# Antibody Swaps Against a Pleurotus MYND-Type Domain Protein

The target is a MYND-type domain-containing protein from Pleurotus: MIPAASPGQETSVRQECKKLSFQALQTAHSGNHCAAEQLYLRIVRTKTCVFGAQSVETAASHNALGELYVKMNRLAEAESEFMTAVGIRSRAGPDHVFDAAVSRENLAQVYEMTRRILAAKNMRLLGAPNKILCAYYYCPRAVLSIVQLSTCGQCKAVFYCSDACQLKDWKPRHKRFCKAM

The starting antibody, VH then VL, is numbered sequentially along each chain: VH: EVQLQESGPSLVKPSQTLSLTCSVTGDSLTNSYWSWIRKFPGNKLEYMGYIFSEEDIYYHPSLKSRISITRDTSKNQYYLQLNSVTTEDTATYYCASLSGDVWGAGTTVTVSS VL: DIVLTQSPATLSVTPGDSVSLSCRASQSIGFVLHWYQQKSHESPRLLIKYTSMLDSGIPSRFSGSGSGTDFTLSINSVETEDFGMYFCQQSTTDVLTFGGGTKLEIK

The two are predicted to dock like this:
């Protein structure tokens, strides 16, 4: 029924979606979050049609849209988008382990923001034993083993690769949401 | 490959302490979070708690005053202690990974005088 | 505490039927709902995590859906090995609770 996209069509769509994604980022940076949302929704629809709803290409756009919704404080929408990304990326195989961990950490931070601390911990622990990210956004990226990480001593639900990353994440983010468990 | 096996007494008298051992093979105890779950007569499940380390332990609030979960990494075992038991603690006790991917076979404990 | 109410308590079907099992939460739990299966004389087994994520090795005839307070486990074309107890569990708060279970049995 529906013809499969040719290799040339897929390449053209990737280039167009890359341009739209860059535009969406610039639009969001300028403060026009509603316009950025519309651009990301267009990207998700296009990738769904060309690569499939369960593709890693589509998952990347769900993750990006979730990040925008966090900035807009639309946490229910962010949760839904990150859940979609986690579901796809967790099945995507070893080449996508890092990206799956990124989406799990993003979703866990939404749970943290909505005061669902145990849910946040358990989402991070879906990567146990060796596919867990440090929660500090600017940490040099690698998935780590649970034995290489330490938790916040108060909530025990956020994992850090070092005291430096924990300190850097405290005031800008974690302090507002940390609750003793 | 990871296997869990519960062991301990099948009969405990009221007011005594129930003590169970979970032996873990196929993985190091330090690599995961490990839990205790029990199933009452009538198919009601209760999540009792978990341990990662002595600084990272969770107890269900309804049990917090009488439960202790500990571990011995040299034996690759973790333990449940439940103090001051009553007949309402009669259940099948399971050890499991926190994720729920791996479970022991369970051990039935009856509390009766 | 969050109460999970499962219905029906017992569901009698013939192999090949498609079925849906309900779990209703006393307050919104978002997507933080998990499903377990326990067959006779076996330990529980995780089927689905976070509403719809199939655990590794679980057949694709199992699926999960829902959000908020109403959740469904679906089995498309029940097989003879699927009979047993099914439990939902939530982990939204630090008081983890299970539903009362649904027994899936042969008609």
């Amino acid at each position: 029924m529906i013809p499969a996209a040719s290799p040339g069509q897929e390449t053209s769509v990737r280039q167009e979606c890359k341009k739209l994604s860059f535009q969406a980022l610039q639009t969001a940076h300028s403060g026009n979050h509603c316009a950025a949302e519309q651009l990301y929704l267009r990207i998700v629809r296009t990738k769904t049609c060309v690569f499939g709803a369960q593709s890693v290409e589509t998952a990347a756009s769900h993750n990006a849209l979730g990040e925008l919704y966090v900035k807009m404080n639309r946490l229910a929408e962010a949760e839904s988008e990150f859940m979609t990304a986690v579901g796809i990326r967790s099945r995507a195989g070893p080449d996508h382990v890092f990206d799956a961990a990124v989406s799990r950490e993003n979703l866990a931070q939404v749970y943290e923001m909505t005061r669902r601390i145990l849910a946040a911990k358990n989402m991070r622990l879906l990567g146990a034993p060796n596919k867990i990210l440090c929660a500090y956004y600017y940490c040099p990226r690698a998935v780590l083993s649970i034995v290489q990480l330490s938790t916040c001593g108060q909530c025990k639900a956020v994992f850090y690769c070092s005291d430096a990353c924990q300190l850097k994440d405290w005031k800008p983010r974690h302090k507002r949401f940390c609750k003793a468990m | 490959e990871v296997q869990l096996q519960e062991s301990g007494p099948s009969l405990v008298k009221p007011s005594q302490t129930l003590s169970l051992t979970c032996s873990v093979t196929g993985d190091s105890l330090t690599n995961s979070y490990w839990s205790w779950i029990r199933k009452f007569p009538g198919n009601k499940l209760e999540y009792m708690g978990y341990i990662f380390s002595e600084e990272d332990i969770y107890y269900h609030p309804s049990l917090k005053s009488r439960i202790s979960i500990t571990r011995d990494t040299s034996k690759n075992q973790y333990y449940l202690q439940l103090n001051s038991v009553t007949t309402e603690d009669t259940a099948t006790y399971y050890c499991a990974s926190l994720s729920g991917d791996v479970w022991g076979a369970g051990t039935t404990v009856t509390v009766s005088s | 505490d969050i109460v999970l109410t499962q219905s029906p308590a017992t569901l009698s079907v013939t192999p090949g039927d498609s079925v849906s099992l309900s779990c209703r939460a006393s307050q919104s739990i978002g997507f933080v709902l998990h499903w377990y299966q326990q067959k006779s004389h076996e330990s529980p087994r995780l089927l689905i995590k976070y509403t719809s994520m199939l655990d590794s090795g679980i057949p694709s005839r199992f699926s999960g859906s829902g959000s908020g307070t109403d959740f469904t486990l679906s089995i498309n074309s029940v097989e003879t090995e699927d009979f047993g107890m099914y439990f939902c569990q939530q982990s939204t708060t630090d008081v983890l609770t299970f539903g009362g279970g649904t027994k899936l049995e042969i008609k």

Every structure and every binding outcome described here is computed; none has been measured.

## The VL CDR3 loop

Trial 1. What happens when three neighbours in VL CDR3 change together, S91L + T92D + D94N, in the starting antibody?

Result: the trio is predicted to improve binding, and it becomes the running best. VL T92 rests against the target's R116; D92 stays there and adds a salt bridge. VL D94 only grazes the target's L118, whereas the side chain of N94 hydrogen-bonds to the backbone of the target's R115, I117 and L118. Position 91 touches L118, A119 and N122 lightly both before and after. A negative charge facing the positive R116 is a plausible part of the gain, but the three swaps are not separated.

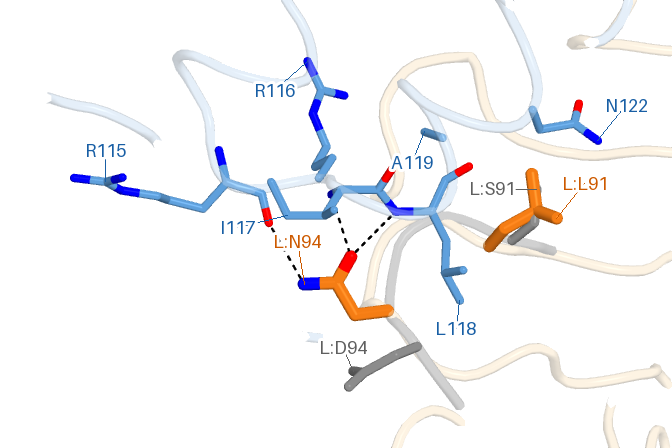
Close-up of VL S91L + D94N, with the old side chains gray, the new ones orange and the target's R115, R116, I117, L118, A119 and N122 blue. Throughout, dashed lines are the polar contacts of just the one model drawn; the discussion ignores those that don't recur across predictions.

## VH CDR2 and VL CDR1

Trial 2. Can VH CDR2 take D56N + Y58N while VL K49M changes the framework residue just before CDR2?

Result: no; the combination is predicted to diminish binding greatly, and the running best stays. In that design, VH D56 forms a salt bridge with the target's K121 and lies against K156, VH Y58 packs on L118, and VL K49 lies along L126. With all three swapped, the model no longer settles on a reliable placement, so the new contacts cannot be read. Asparagine at 56 lacks the charge that pairs with K121, which may contribute, though the other two swaps could matter as much.

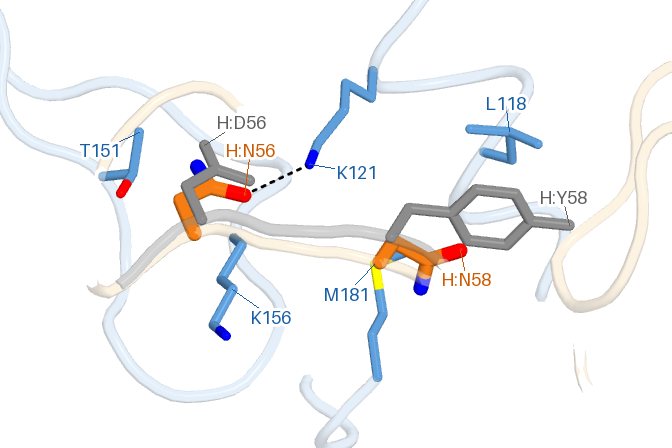
Close-up of VH D56N + Y58N with the target's L118, K121, T151, K156 and M181.

Trial 3. Does VL CDR1 need an aromatic ring at position 31, or will F31L do?

Result: predicted binding is essentially unchanged, and the running best stays. VL F31 packs on the target's E79, S80 and M83. L31 keeps E79 and M83, lets go of S80, and gains a hydrogen bond from its own backbone to E79. Leucine is smaller but still nonpolar, which probably lets it keep enough of the contact here.

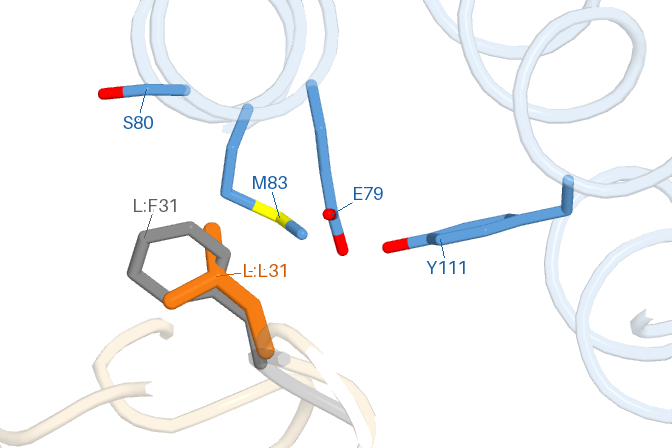
Close-up of VL F31L with the target's E79, S80, M83 and Y111.

Trial 4. What if VH takes T30I in CDR1 together with Y50I + D56N in CDR2?

Result: this set is predicted to impair binding severely, so the running best is kept. VH Y50 hydrogen-bonds to the target's K121 and packs on it; I50 only brushes L118. N56 still lies against K156 but has no salt bridge with K121. I30 loses the faint touch that T30 has on V147. Nearby, VH Y33 also lets go of K121 and I146, while VH F52 shifts from I146 to K121 and M181. Isoleucine cannot hydrogen-bond through its side chain and asparagine carries no charge, so weaker engagement of K121 is a likely factor, with no single swap to blame.

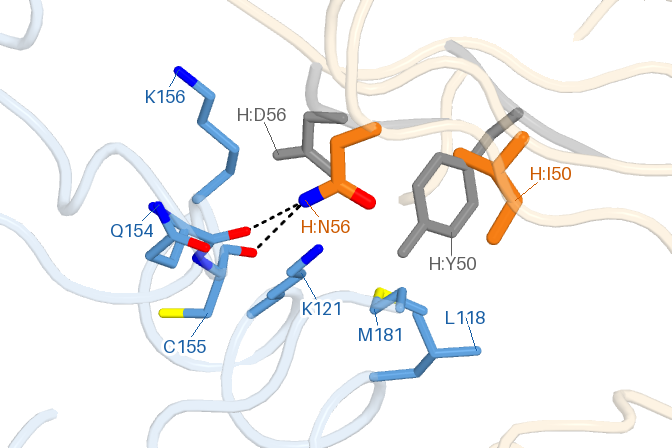
Close-up of VH Y50I + D56N, the old binder laid onto the new pose, with the target's L118, K121, Q154, C155, K156 and M181.

Trial 5. How does VL F31L fare when joined by T51A in CDR2 and L96V in CDR3?

Result: the three together are predicted to diminish binding, and the running best stands. L31 makes the same contacts as in trial 3. Position 51 has no steady contact with the target before or after. VL L96 packs on the target's L118, but the shorter V96 merely grazes it. VL Y50 also loses its packing on N122, and VL N94 its hydrogen bond to the backbone of I117. Since F31L alone makes no difference against this same running best, the loss probably involves the companions, perhaps through valine's smaller nonpolar surface.

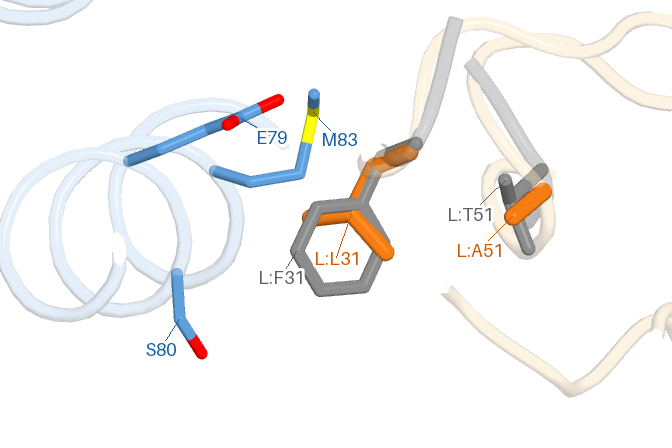
Close-up of VL F31L + T51A with the target's E79, S80 and M83.

## Both CDR1 loops and the centre of the interface

Trial 6. What do VH N31Q in CDR1, VL I29L in CDR1 and VL V95R in CDR3 do as a set?

Result: hardly anything; predicted binding is about level, and the running best remains. VH Q31 touches the target's P129, I146 and V147 as lightly as N31 does. VL L29 gains a backbone hydrogen bond to R116, and VL F31 gains one to E79. Position 95 grazes L118 with either residue. Against that, VL D92 loses its salt bridge with R116, and VL N94 loses its hydrogen bond to the backbone of I117. The gains and losses may simply offset one another.

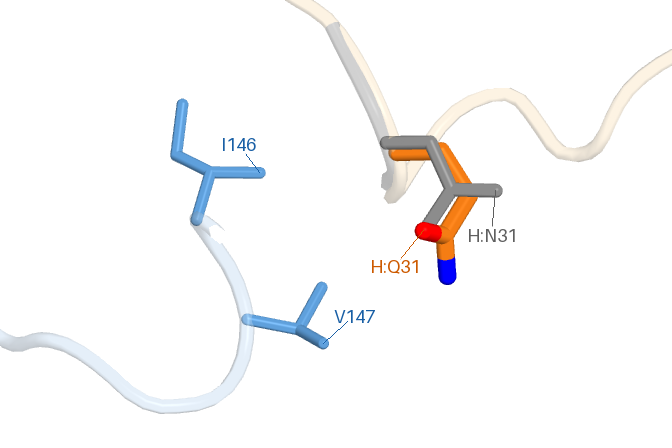
Close-up of VH N31Q with the target's I146 and V147.

Trial 7. Is there room for a larger ring at VH Y33W in CDR1, alongside VL I29D + H34K in CDR1?

Result: the set is predicted to impair binding by a wide margin, and the running best is retained. VH Y33 packs on the target's K121, L125 and I146, VL I29 lightly touches R116, and VL H34 hydrogen-bonds to N122. The model finds no dependable placement for the new version, so its contacts explain nothing. Tryptophan's extra bulk could be a problem in a spot that tyrosine already fills, but the two charged VL swaps are equally open to suspicion.

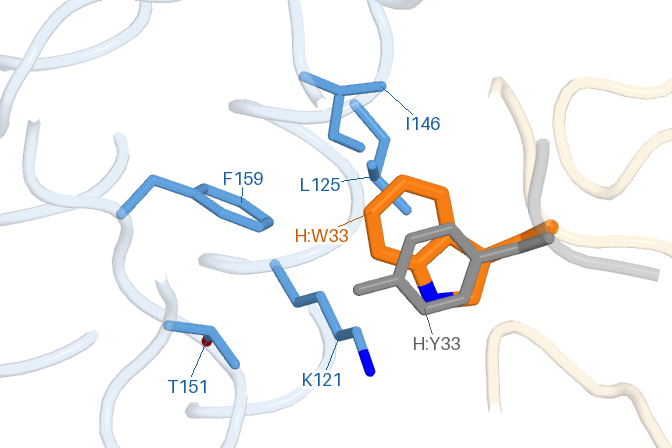
Close-up of VH Y33W with the target's K121, L125, I146, T151 and F159.

Trial 8. What follows from VH D56N combined with VL F31Y + Y50F, which adds a hydroxyl at one VL position and removes one at another?

Result: predicted binding drops sharply, and the running best does not change. VL Y31 packs on the target's E79, S80 and M83 just as F31 does. VL F50 keeps all the packing of Y50, on M83, Y111, N122, M123 and L126, but loses the hydrogen bonds to N122 and to the backbone of A119 and M123. VH N56 holds K121 by a hydrogen bond in place of a salt bridge. The missing VL hydroxyl and the missing VH charge are both reasonable suspects, and this trial cannot divide the loss between them.

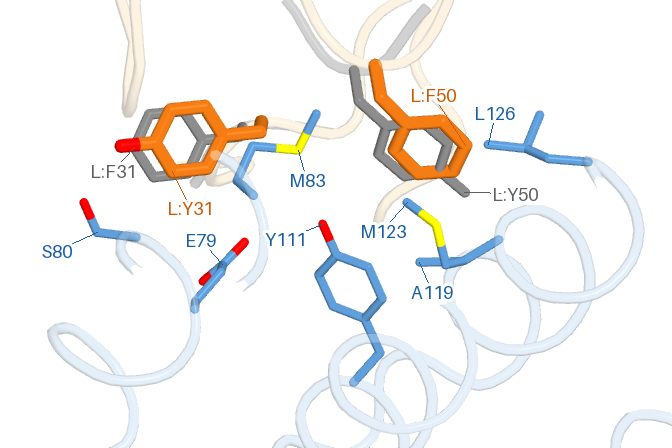
Close-up of VL F31Y + Y50F with the target's E79, S80, M83, Y111, A119, M123 and L126.

Trial 9. What if VH Y33G strips a CDR1 side chain while VL takes K49R in the framework and L91Q in CDR3?

Result: this combination is predicted to diminish binding greatly, leaving the running best in place. VH G33 has no steady contact, so the packing of Y33 on the target's K121, L125 and I146 is gone. VH Y50 also loses its contacts with K121, and VH Y58 its packing on L118. VL R49 still lies along L126, and VL Q91 even gains a hydrogen bond to N122. The likeliest contributor is the absent tyrosine side chain, which glycine cannot replace, though the swaps are not tested separately.

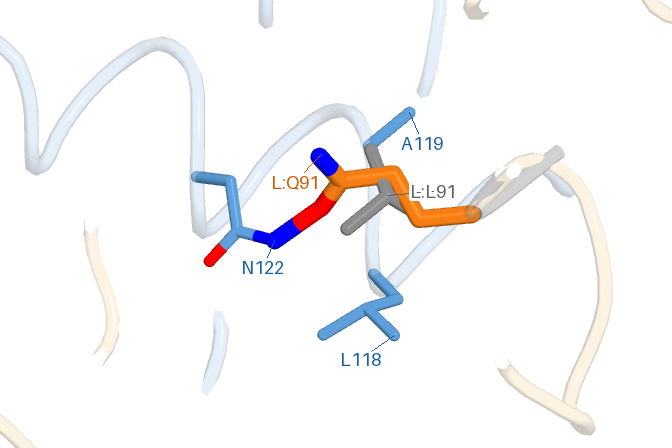
Close-up of VL L91Q with the target's L118, A119 and N122.

## The turn of VL CDR3, and VL CDR1 again

Trial 10. What does a proline do at VL V95P, in CDR3?

Result: this single swap is predicted to boost binding, and it joins the running best. VL V95 only grazes the target's L118, and P95 has no steady contact at all. The changes lie around it: VL L91 gains a backbone hydrogen bond to N122, the side chain of VL Y50 gains one to the backbone of N122, and VL M53 packs on L126. Some contacts go too, including VH Y50 on K121, VH Y58 on L118 and VL V32 on A119. Proline stiffens a chain, so it may help by steadying the loop rather than by touching the target.

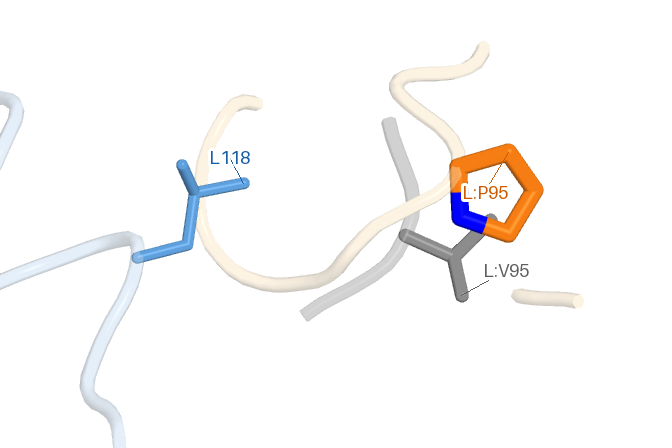
Close-up of VL V95P with the target's L118.

Trial 11. Does VL F31L, tried alone in trial 3, behave the same way now that P95 is present?

Result: not this time; it is predicted to impair binding, and the running best holds. L31 again gains a backbone hydrogen bond to the target's E79, but its packing shrinks to M83 alone. VL K49 and VL M53 also lose their packing on L126. The smaller side chain probably covers too little surface in this context, whereas in trial 3 more of the packing survived.

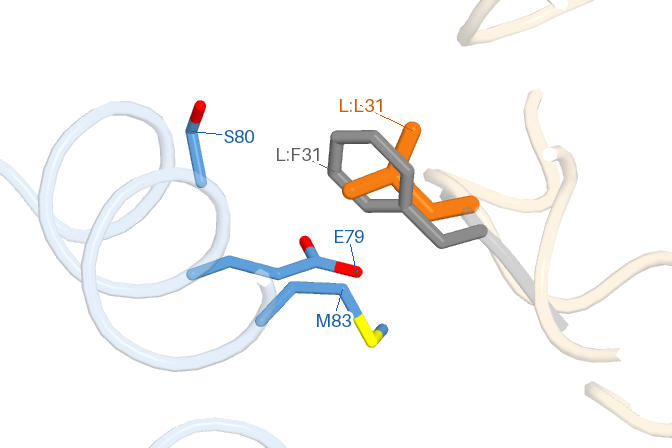
Close-up of VL F31L with the target's E79, S80 and M83, in the design carrying P95.

Trial 12. What if VL F31L comes with L91S in VL CDR3 and L98M in VH CDR3?

Result: predicted binding is roughly level with the running best, which stays. VH M98 touches the target's N122 and L125 as lightly as L98 does. VL S91 keeps the backbone hydrogen bond to N122 but not the packing. VL Y50 loses hydrogen bonds to the backbone of N122 and M123, while VL M53 trades L126 for V86. The contacts do not explain why F31L costs less here than it does alone.

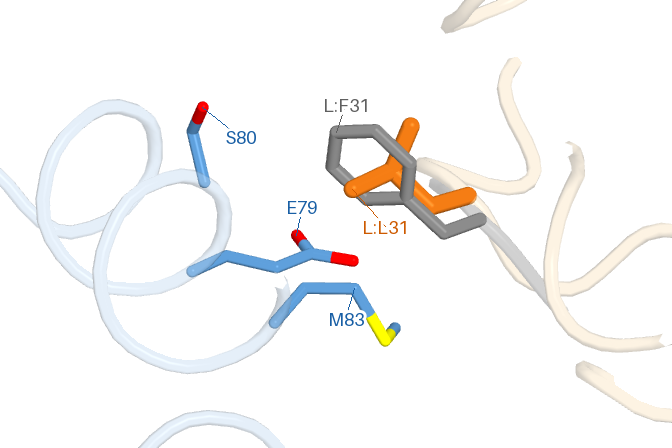
Close-up of VL F31L, tried with VH L98M and VL L91S, with the target's E79, S80 and M83.

## Both CDR3 loops, with VH CDR1 and CDR2

Trial 13. Does VL CDR3 need a greasy side chain at 91, or is L91S enough?

Result: the swap is predicted to leave binding about where it was, and the running best is unchanged. VL L91 packs on the target's N122 and hydrogen-bonds to it through its backbone. S91 gives up the packing and keeps the hydrogen bond. As that bond does not depend on the side chain, its survival may be why so little changes.

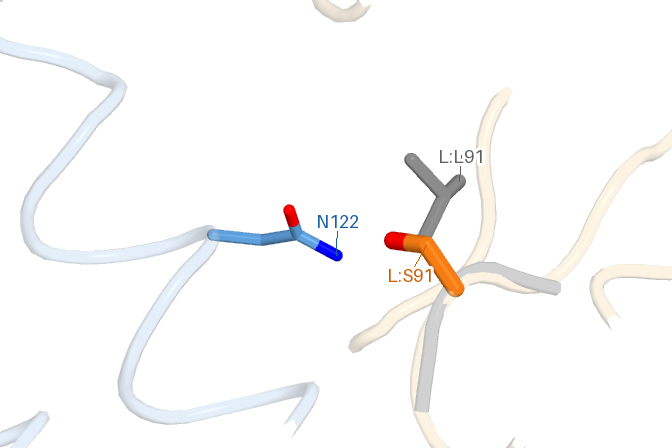
Close-up of VL L91S with the target's N122.

Trial 14. What do VH F52Y in CDR2 and VH S99L in CDR3 add to VL L91S?

Result: no clear change in predicted binding, so the running best carries on. VH Y52 packs on the target's I146 as F52 does. VH S99 has no steady contact, while L99 packs on N122, L125 and L126. VH Y50 regains its packing on K121, and VL D92 its packing on R116. On the other side, VL S91 loses its packing on N122, and VL M53 lets go of L126. New nonpolar contact in one place may be balanced by losses in another.

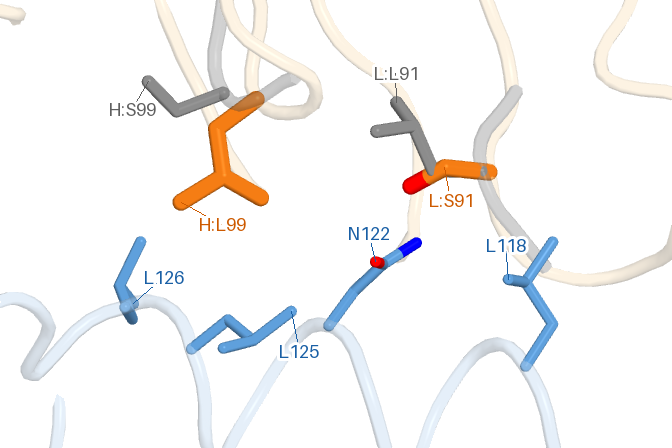
Close-up of VH S99L and VL L91S with the target's L118, N122, L125 and L126.

Trial 15. How well does the interface tolerate VH F52H with VL F31L + K49S?

Result: poorly; the set is predicted to diminish binding by a large amount, and the running best stays. VH H52 still packs on the target's I146, and VL L31 keeps E79 and M83. VL S49, however, loses the contact K49 has with L126, and the unchanged VL L91 loses both its hydrogen bond to N122 and its packing there. Serine is probably too short to replace lysine's reach along L126, but that alone may not account for so large a drop.

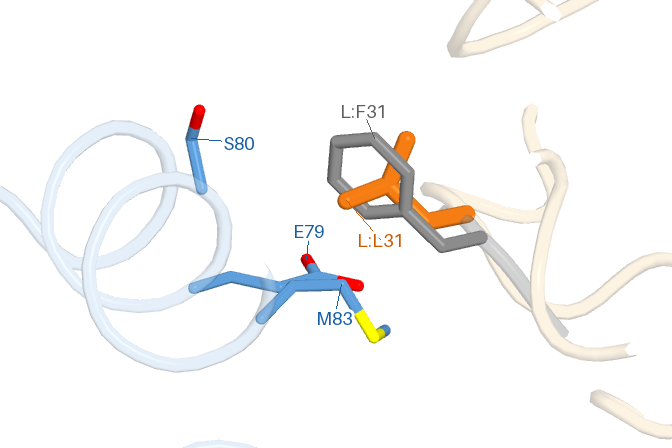
Close-up of VL F31L, tried with VH F52H and VL K49S, with the target's E79, S80 and M83.

Trial 16. What if VH F52Y + S99L returns with S32H in CDR1, and VL L91 is left alone?

Result: this version is predicted to improve binding and becomes the running best. VH S32 has no steady contact, whereas H32 packs on the target's P129. L99 again packs on N122, L125 and L126, Y52 stays on I146, and VH Y50 regains K121. VL L91 loses its packing on N122 but keeps its hydrogen bond. Larger side chains where serines made no contact probably help, although the trial does not say which of the three swaps matters most.

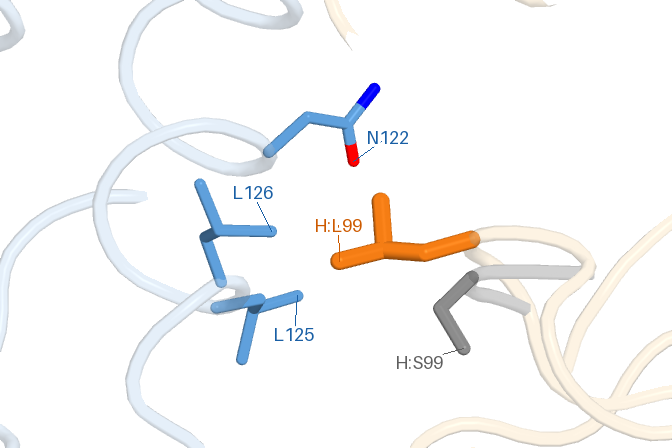
Close-up of VH S99L with the target's N122, L125 and L126.

## The final design

The design from trial 16 is the overall best, predicted to bind far better than the starting antibody. It carries VH S32H + F52Y + S99L and VL S91L + T92D + D94N + V95P.

Final antibody, VH then VL: VH: EVQLQESGPSLVKPSQTLSLTCSVTGDSLTNHYWSWIRKFPGNKLEYMGYIYSEEDIYYHPSLKSRISITRDTSKNQYYLQLNSVTTEDTATYYCASLLGDVWGAGTTVTVSS VL: DIVLTQSPATLSVTPGDSVSLSCRASQSIGFVLHWYQQKSHESPRLLIKYTSMLDSGIPSRFSGSGSGTDFTLSINSVETEDFGMYFCQQLDTNPLTFGGGTKLEIK

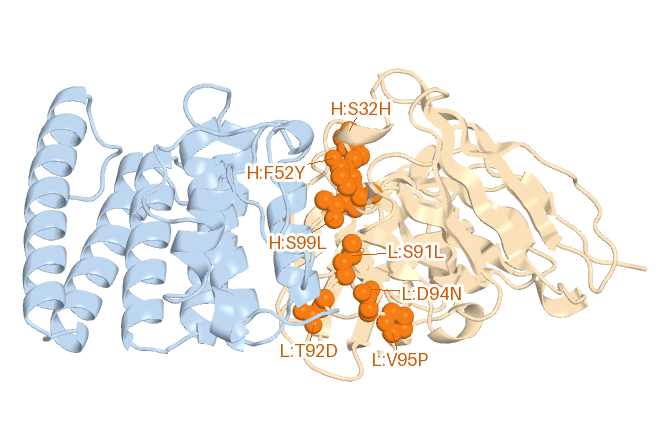
The whole final complex, with the target pale blue, the binder pale orange and the side chains that differ from the start shown as orange spheres.

## What this target wants from a binder

The predictions favor a VH that surrounds the target's K121 with a negative charge at 56 and tyrosines at 33 and 50. Every trial that alters one of these falls far behind, though always with other swaps present. Position 52 suits an aromatic residue against I146; tyrosine appears in the final design, but its own effect is never isolated. A leucine at VH 99 reaches the nonpolar L125 and L126, and a histidine at VH 32 meets P129. Their benefit is seen only in combination.

On VL, the predictions favor tyrosine at 50, which combines packing with hydrogen bonds to the target's backbone, and a side chain at 49 long enough to lie along L126. Methionine, arginine and serine at 49 all appear in much weaker sets, so lysine is the safer choice, without proof that it is essential. Phenylalanine at 31 is the better bet against E79, S80 and M83: leucine ranges from neutral to harmful. Leucine at 96 looks preferable to valine against L118, again with companions involved.

In VL CDR3, aspartate at 92 suits R116 and asparagine at 94 can reach the target's backbone, but they arrive together. Proline at 95 has the clearest support, as it helps on its own. Position 91 is more forgiving, since serine does about as well as leucine.

What the predictions advise against is removing the charge at VH 56, emptying or enlarging VH 33, or taking the hydroxyl from either Y50, at least until each change has been tried alone.